# Side-chain swaps in a nanobody against a bacterial lipoyl-binding domain

An acidic protein surface poses a chemical problem: its carboxylates are well solvated, and a binder that covers them must replace the water it displaces. The site studied here, on a bacterial lipoyl-binding domain, spread such groups across strands and loops, among nonpolar side chains and exposed backbone.

Target sequence: MLIEVKVPELTEGVTEATLLGWNKKKGDRVAEGENLTDLETTKVVVEVVAPAAGTLVEILKEEGNEVGEGDVIARIETDA

Starting nanobody (the binder): EVQLVESGGGTVQPGGSLRLSCEVSGTILKIKRMGWDRQAPGKQRELVATINSKGQTKYADSVKGRFAISRDKDKNTVYLEMNNLKPEDTAVYYCDVIYRSRSLGRVVRSWGQGTQVTVSS

The two are predicted to dock like this:
């Protein structure tokens, strides 16, 4: 099953974040809750974690790209 | 613990140049990006320039074409070359680093103590 990895809710007053790079690469196995990447905002660094276990099959945004809440930035193929 | 050591600040005339440097040391797994902030008296701190692990740079509009950020990967040192300096560039400049901390096991952001840059005739 293909699931989407989305930018989580950002802090109040923050609409954009910059992707700081991926801690996993295309084809890597990931566990639910495992850190995939981090986002820089004007206030804080926000962690993006895997919503379920599986294989990271697509990366849609790269280091340096600007992203917003709800943007799809990767896809995971789950084992189920 | 991470330490940020800044240098290169000072007083110059309008049109002058300065080169800031910041050496990052300590228990770091990986530096995610390096950069510089500044804060003028009575104003909010603002991001001036960043450079990421791929060497991609970003600049505040107010400094584009005048400032150049670079890094020495071997020394974990970031530089800010400031040219054609103007009175409005007067501020305390802070080294601003995002890194994965070995001791915390997560990504954090740290600032140096700052170095004064004064542009006056």
């Amino acid at each position: 099953m293909l699931i989407e990895v989305k930018v989580p809710e950002l802090t109040e007053g923050v609409t954009e974040a910059t992707l700081l790079g991926w801690n996993k690469k295309k084809g890597d196995r990931v566990a639910e809750g495992e850190n995939l990447t981090d986002l820089e905002t004007t206030k804080v660094v926000v962690e993006v974690v895997a919503p379920a276990a599986g294989t990271l099959v697509e990366i849609l945004k790269e280091e340096g790209n600007e992203v917003g809440e709800g943007d799809v930035i990767a896809r995971i193929e789950t084992d189920a | 613990e991470v330490q940020l050591v800044e240098s290169g600040g000072g007083t110059v005339q309008p049109g002058g140049s300065l080169r800031l440097s910041c050496e990052v040391s300590g228990t770091i797994l990986k530096i995610k990006r390096m950069g510089w902030d500044r804060q003028a008296p009575g104003k909010q701190r603002e991001l001036v320039a960043t450079i990421n692990s791929k060497g991609q740079t970003k600049y505040a509009d107010s400094v584009k074409g005048r400032f150049a950020i670079s890094r020495d990967k071997d020394k974990n040192t970031v530089y800010l070359e400031m040219n054609n300096l103007k009175p409005e560039d007067t501020a305390v400049y802070y080294c601003d680093v995002i890194y994965r901390s070995r001791s915390l096991g997560r990504v954090v952001r740290s600032w140096g103590q700052g170095t004064q840059v004064t542009v006056s005739s």

Residues were numbered sequentially along each chain, without an antibody numbering scheme. All structures and outcomes were computed predictions, untested by experiment. Each candidate was built on the best design so far, the incumbent, and its swaps were carried forward only if it outperformed that design.

## Lys58Ser

With Lys58Ser, affinity was predicted to decrease. The binder's CDR2 lysine had hydrogen-bonded to the backbone of target Gly64, whereas serine could not be placed with confidence. It may have been too short to reach.

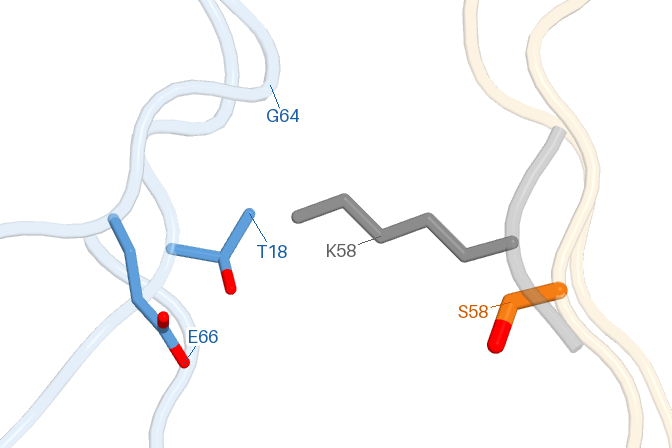
Lys58Ser near target Thr18, Gly64 and Glu66, with the old side chain gray, the new one orange and target residues blue. Each close-up shows one of several predicted models, with close polar atoms joined by dashes; a bond that most other predictions lack is treated as absent in the text.

## Val107Pro

The predicted change in binding for Val107Pro was an increase, making this candidate the incumbent. The CDR3 valine had rested against target Asp38 and Val45; proline did likewise and also reached Glu47. Binder Lys32 gained packing against target Leu20 and Asp38, and a salt bridge to the latter. Proline's ring restricts the backbone and perhaps settled the loop into a better fit.

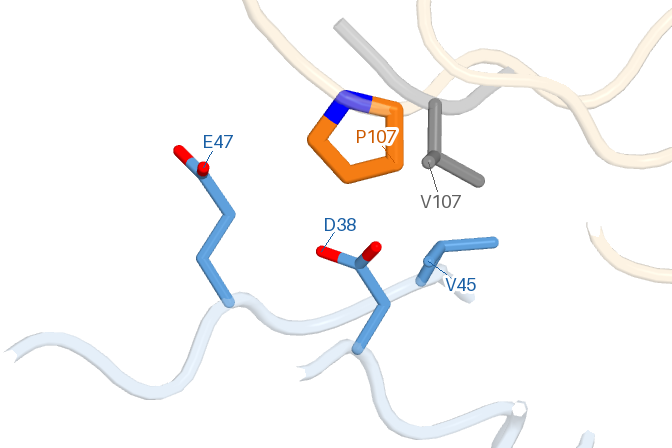
Val107Pro beside target Asp38, Val45 and Glu47.

## Asn52Ser

Once Asn52Ser was introduced, the nanobody became a weaker predicted binder. The CDR2 asparagine had lain against target Glu63, and serine kept that contact while adding a hydrogen bond to it. The contacts therefore did not explain the decline.

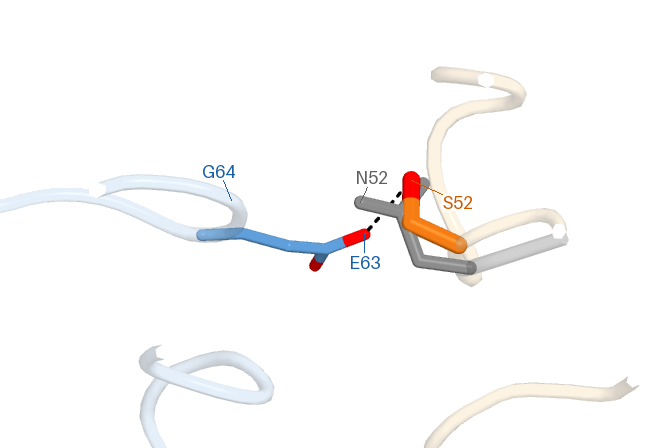
Asn52Ser near target Glu63 and Gly64.

## Arg100Met

Under Arg100Met, predicted binding deteriorated sharply against the incumbent. This CDR3 arginine had packed against target Asn35 and formed salt bridges with Asp38 and Glu47. Methionine had no reliable placement; although long and flexible, it presumably could not substitute for a cation between carboxylates.

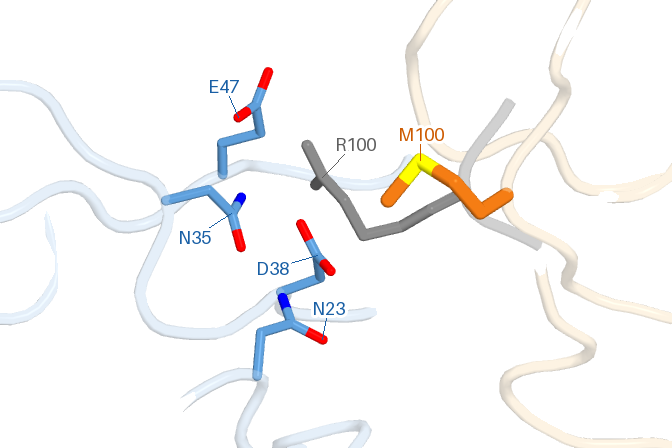
Arg100Met with target Asn23, Asn35, Asp38 and Glu47.

## Arg106Asn

With Arg106Asn, affinity was expected to fall. Both residues only grazed target Glu47 from CDR3, so direct contact offered no explanation. Longer-range attraction between arginine and the acidic surface may have been lost.

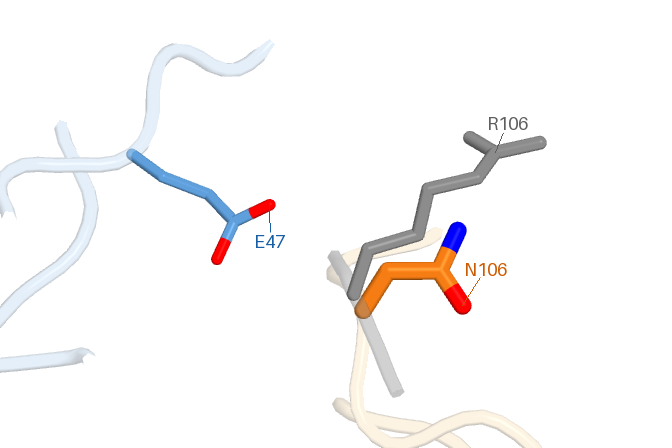
Arg106Asn near target Glu47.

## Lys32Gln + Gln56Glu

The computed effect of Lys32Gln + Gln56Glu was stronger binding, and both swaps entered the incumbent. In CDR1, Lys32 had packed against target Leu20 and Asp38, hydrogen-bonded to Asn23 and the Gly21 backbone, and formed a salt bridge with Asp38. Glutamine kept the Leu20 contact and the backbone bond, packed against Gly21, and met Asp38 through a neutral hydrogen bond. Binder Lys30 took over bonding to target Asn23.

In CDR2, position 56 merely brushed target Glu63 and Gly64 before and after. The visible rearrangement thus lay in CDR1, but neither swap was tested alone, so neither could be given the credit.

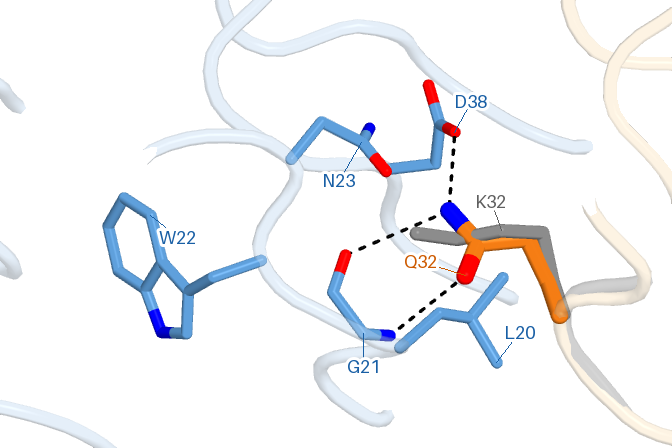
Lys32Gln among target Leu20, Gly21, Trp22, Asn23 and Asp38.

## Pro107Leu

Once Pro107Leu was made, the nanobody was modelled as a much weaker binder. Proline had sat against target Asp38, Val45 and Glu47, but leucine found no dependable position. Since valine had also packed here, leucine's greater length may have mattered alongside the loss of the ring.

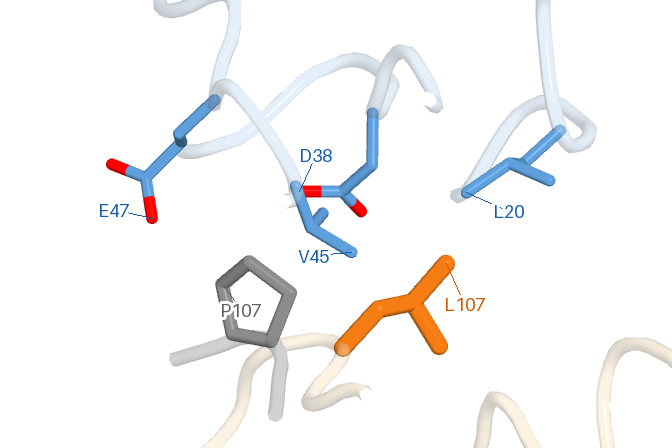
Pro107Leu beside target Leu20, Asp38, Val45 and Glu47.

## Ser53Thr

Under Ser53Thr, predicted binding held about steady, and serine was retained. Both CDR2 residues made backbone and side-chain hydrogen bonds with target Glu63. Threonine, with its extra methyl group, also packed against that glutamate, to no evident benefit.

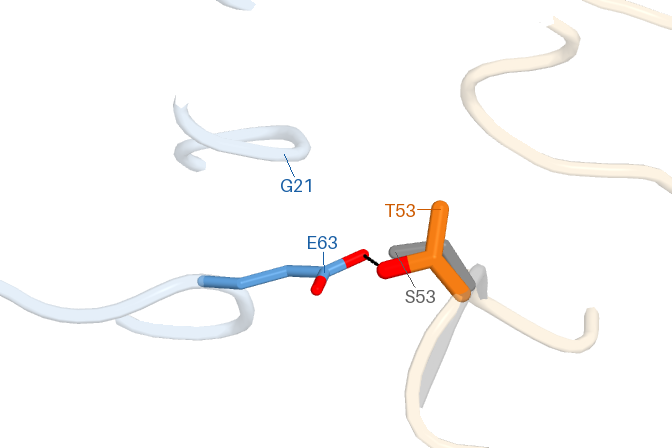
Ser53Thr near target Gly21 and Glu63.

## Arg102Ser

With Arg102Ser, affinity was predicted to drop. Neither residue at this CDR3 position touched the target consistently, leaving the result unexplained by contacts. Reduced positive charge or an altered loop shape was a possible cause.

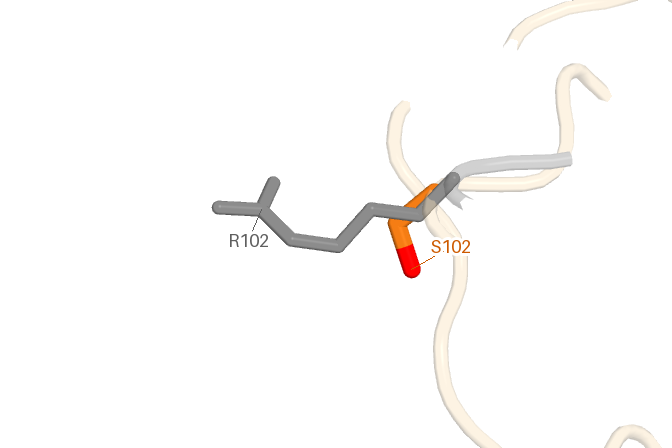
Arg102Ser, with no target residue close enough to be drawn.

## Gly105Ser

The predicted change for Gly105Ser was a large decrease in binding. Glycine and serine alike made only marginal contact with target Glu47. The cause may instead have lain within CDR3, since glycine permits backbone angles that other residues disfavor.

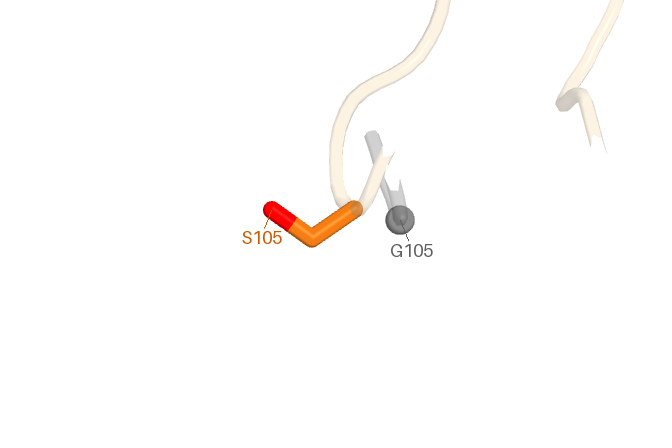
Gly105Ser, with no target residue near enough to appear.

## Pro107Asn

Once Pro107Asn was introduced, the nanobody became a far weaker predicted binder. Proline's packing against target Asp38, Val45 and Glu47 gave way to an uncertain placement. Asparagine was small but polar; taken with valine and leucine, it suggested that this position needed both compactness and nonpolar character.

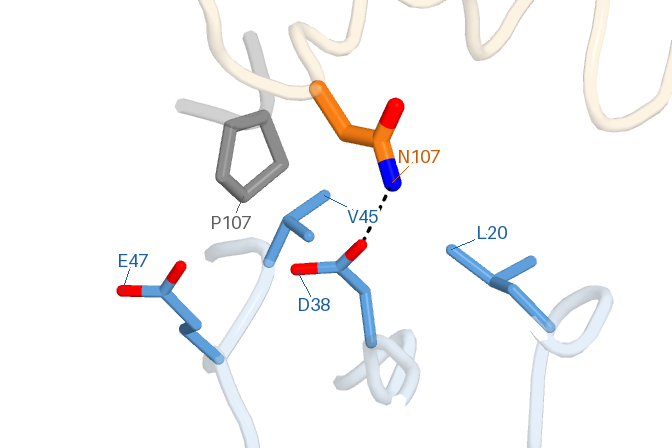
Pro107Asn beside target Leu20, Asp38, Val45 and Glu47.

## Lys30Ile

Under Lys30Ile, computed binding deteriorated greatly. The CDR1 lysine had hydrogen-bonded to target Asn23 and the Trp22 backbone, whereas isoleucine, with no side-chain donor, held no lasting contact. Binder Gln32 also lost its bond to the target's Gly21 backbone. A bond from binder Lys58 to the target's Gly64 backbone reappeared but evidently did not compensate.

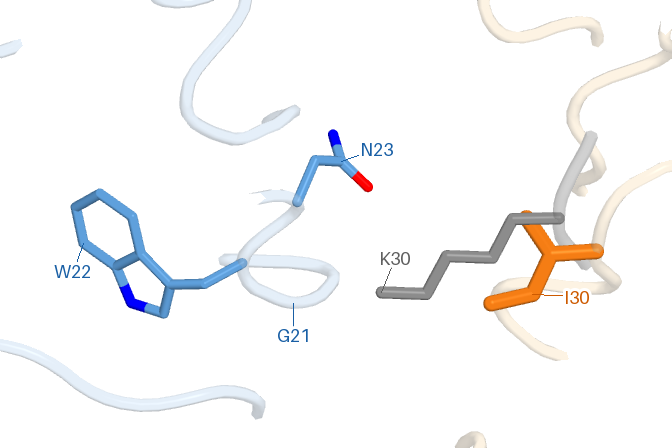
Lys30Ile near target Gly21, Trp22 and Asn23.

## Lys30Arg

With Lys30Arg, affinity was expected to fall steeply. Arginine preserved the charge and the hydrogen bond to target Asn23, but lost the bond to the Trp22 backbone, and binder Gln32 again let go of the target's Gly21 backbone. Both replacements of Lys30 thus broke the same backbone bonds, suggesting that the size and reach of lysine's amino group mattered beyond its charge.

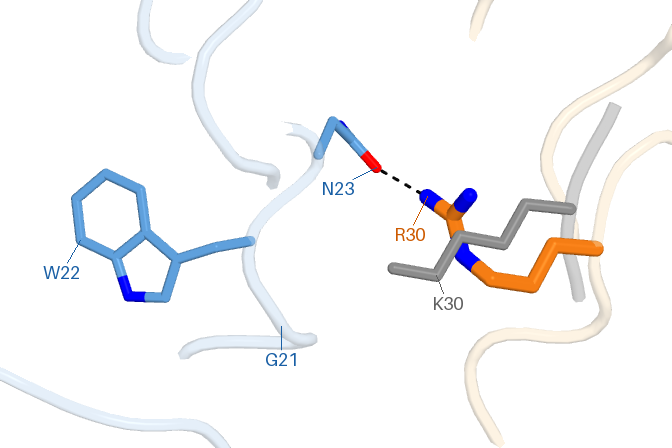
Lys30Arg near target Gly21, Trp22 and Asn23.

## Ser53Asn

The modelled change in binding for Ser53Asn was an increase, and this candidate became the incumbent. Asparagine made the same backbone and side-chain hydrogen bonds with target Glu63 as serine had. Its amide may have offered better geometry than the hydroxyl of serine or threonine, though the contacts did not distinguish it from serine.

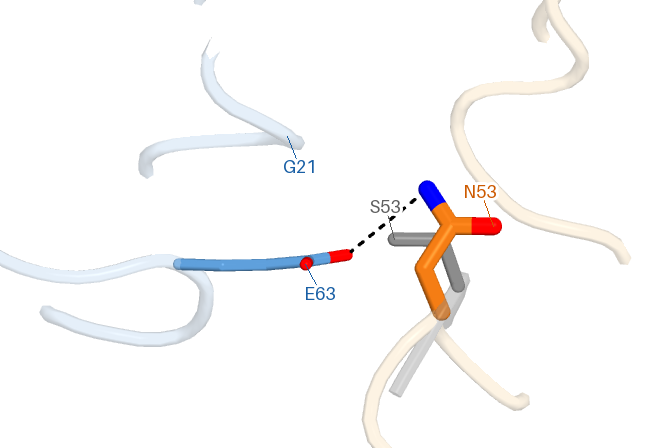
Ser53Asn near target Gly21 and Glu63.

## Pro107Leu with Asn53 present

Once Pro107Leu was made in the new incumbent, the nanobody again became a much weaker predicted binder. Leucine could not be confidently located where proline had met target Asp38, Val45 and Glu47. The change in CDR2 had apparently made this CDR3 position no more accommodating.

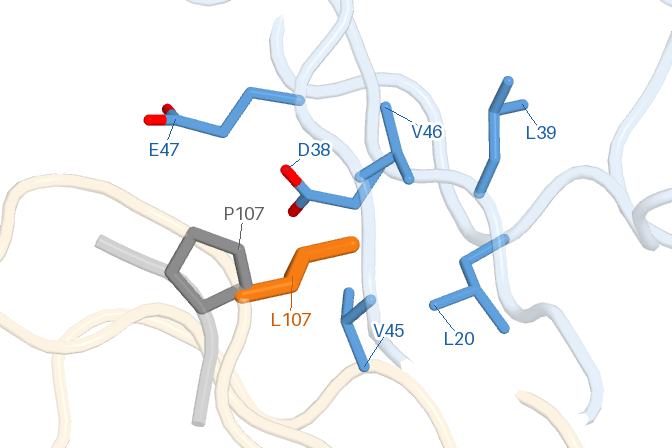
Pro107Leu laid onto the earlier design's pose, with target Leu20, Asp38, Leu39, Val45, Val46 and Glu47.

## Arg100Asn

Under Arg100Asn, predicted binding deteriorated severely. Arginine's packing against target Asn35 and its salt bridges to Asp38 and Glu47 vanished, and asparagine made no stable contact. The disruption extended to CDR1: binder Lys30 lost its bonds to target Trp22 and Asn23, and binder Gln32 left target Leu20, although binder Lys58 regained the target's Gly64 backbone. Neither a polar nor a nonpolar neutral residue had replaced arginine, implying a need for positive charge.

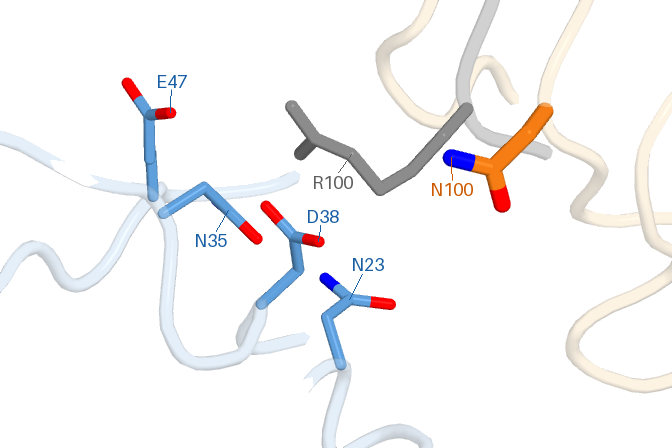
Arg100Asn with target Asn23, Asn35, Asp38 and Glu47.

## Arg106Ser

With Arg106Ser, affinity was predicted to decline. Serine, like arginine, scarcely reached target Glu47. The agreement with Arg106Asn was consistent with a contribution from charge at a distance, without establishing one.

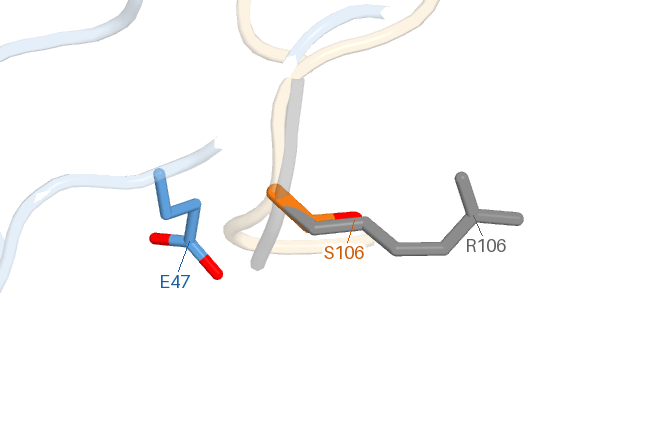
Arg106Ser near target Glu47.

## Arg33Asp

The computed effect of Arg33Asp was a large loss of binding. The CDR1 arginine had lain against target Leu20 and formed a salt bridge with Glu40, whereas aspartate had no trustworthy placement. The swap shortened the side chain and reversed its charge, probably turning attraction to Glu40 into repulsion.

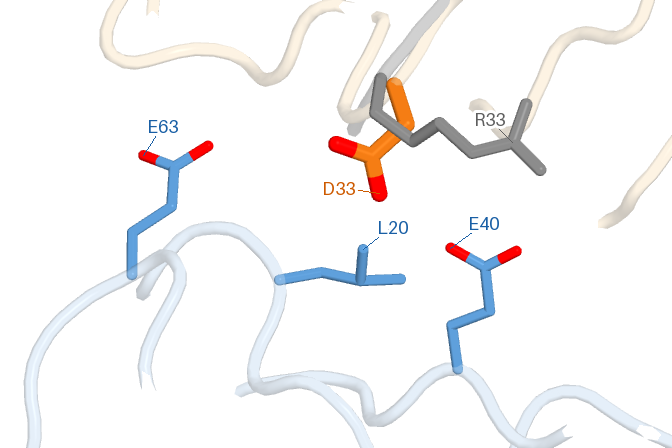
Arg33Asp laid onto the earlier design's pose, with target Leu20, Glu40 and Glu63.

## The final design

The best design overall carried Lys32Gln + Ser53Asn + Gln56Glu + Val107Pro. It was predicted to bind far better than the starting nanobody, and its interface was modelled with confidence.

Final sequence: EVQLVESGGGTVQPGGSLRLSCEVSGTILKIQRMGWDRQAPGKQRELVATINNKGETKYADSVKGRFAISRDKDKNTVYLEMNNLKPEDTAVYYCDVIYRSRSLGRPVRSWGQGTQVTVSS

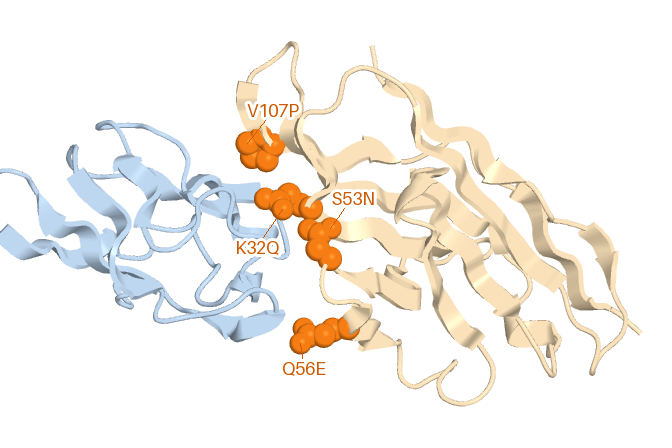
The whole final complex, with the target pale blue, the binder pale orange and side chains that differ from the start as orange spheres.

## What the target asked of a binder

The predictions favored long cations facing the target's strand carboxylates: binder Arg33 at Glu40, and Arg100 at Asp38 and Glu47. Beside these, they favored compact, nonpolar proline at binder position 107 against target Val45. Binder Ile98, never varied, covered target Leu20, Glu40 and Val45.

The target's loops were best served by well-placed hydrogen-bond donors. Binder Lys30 engaged the target's Trp22 backbone and Asn23, while Gln32, favored only in combination with Glu56, linked the target's Gly21 backbone and Asp38. Binder Asn52, Asn53 and Lys54 surrounded target Glu63, with asparagine preferred to serine at both 52 and 53.

The predictions argued against neutralizing binder Arg100, making position 33 acidic, placing leucine or asparagine at 107, and replacing Lys30 even with arginine. They also favored keeping binder Lys58, Arg102, Gly105 and Arg106, whose replacement weakened modelled binding although they had little or no persistent contact with the target.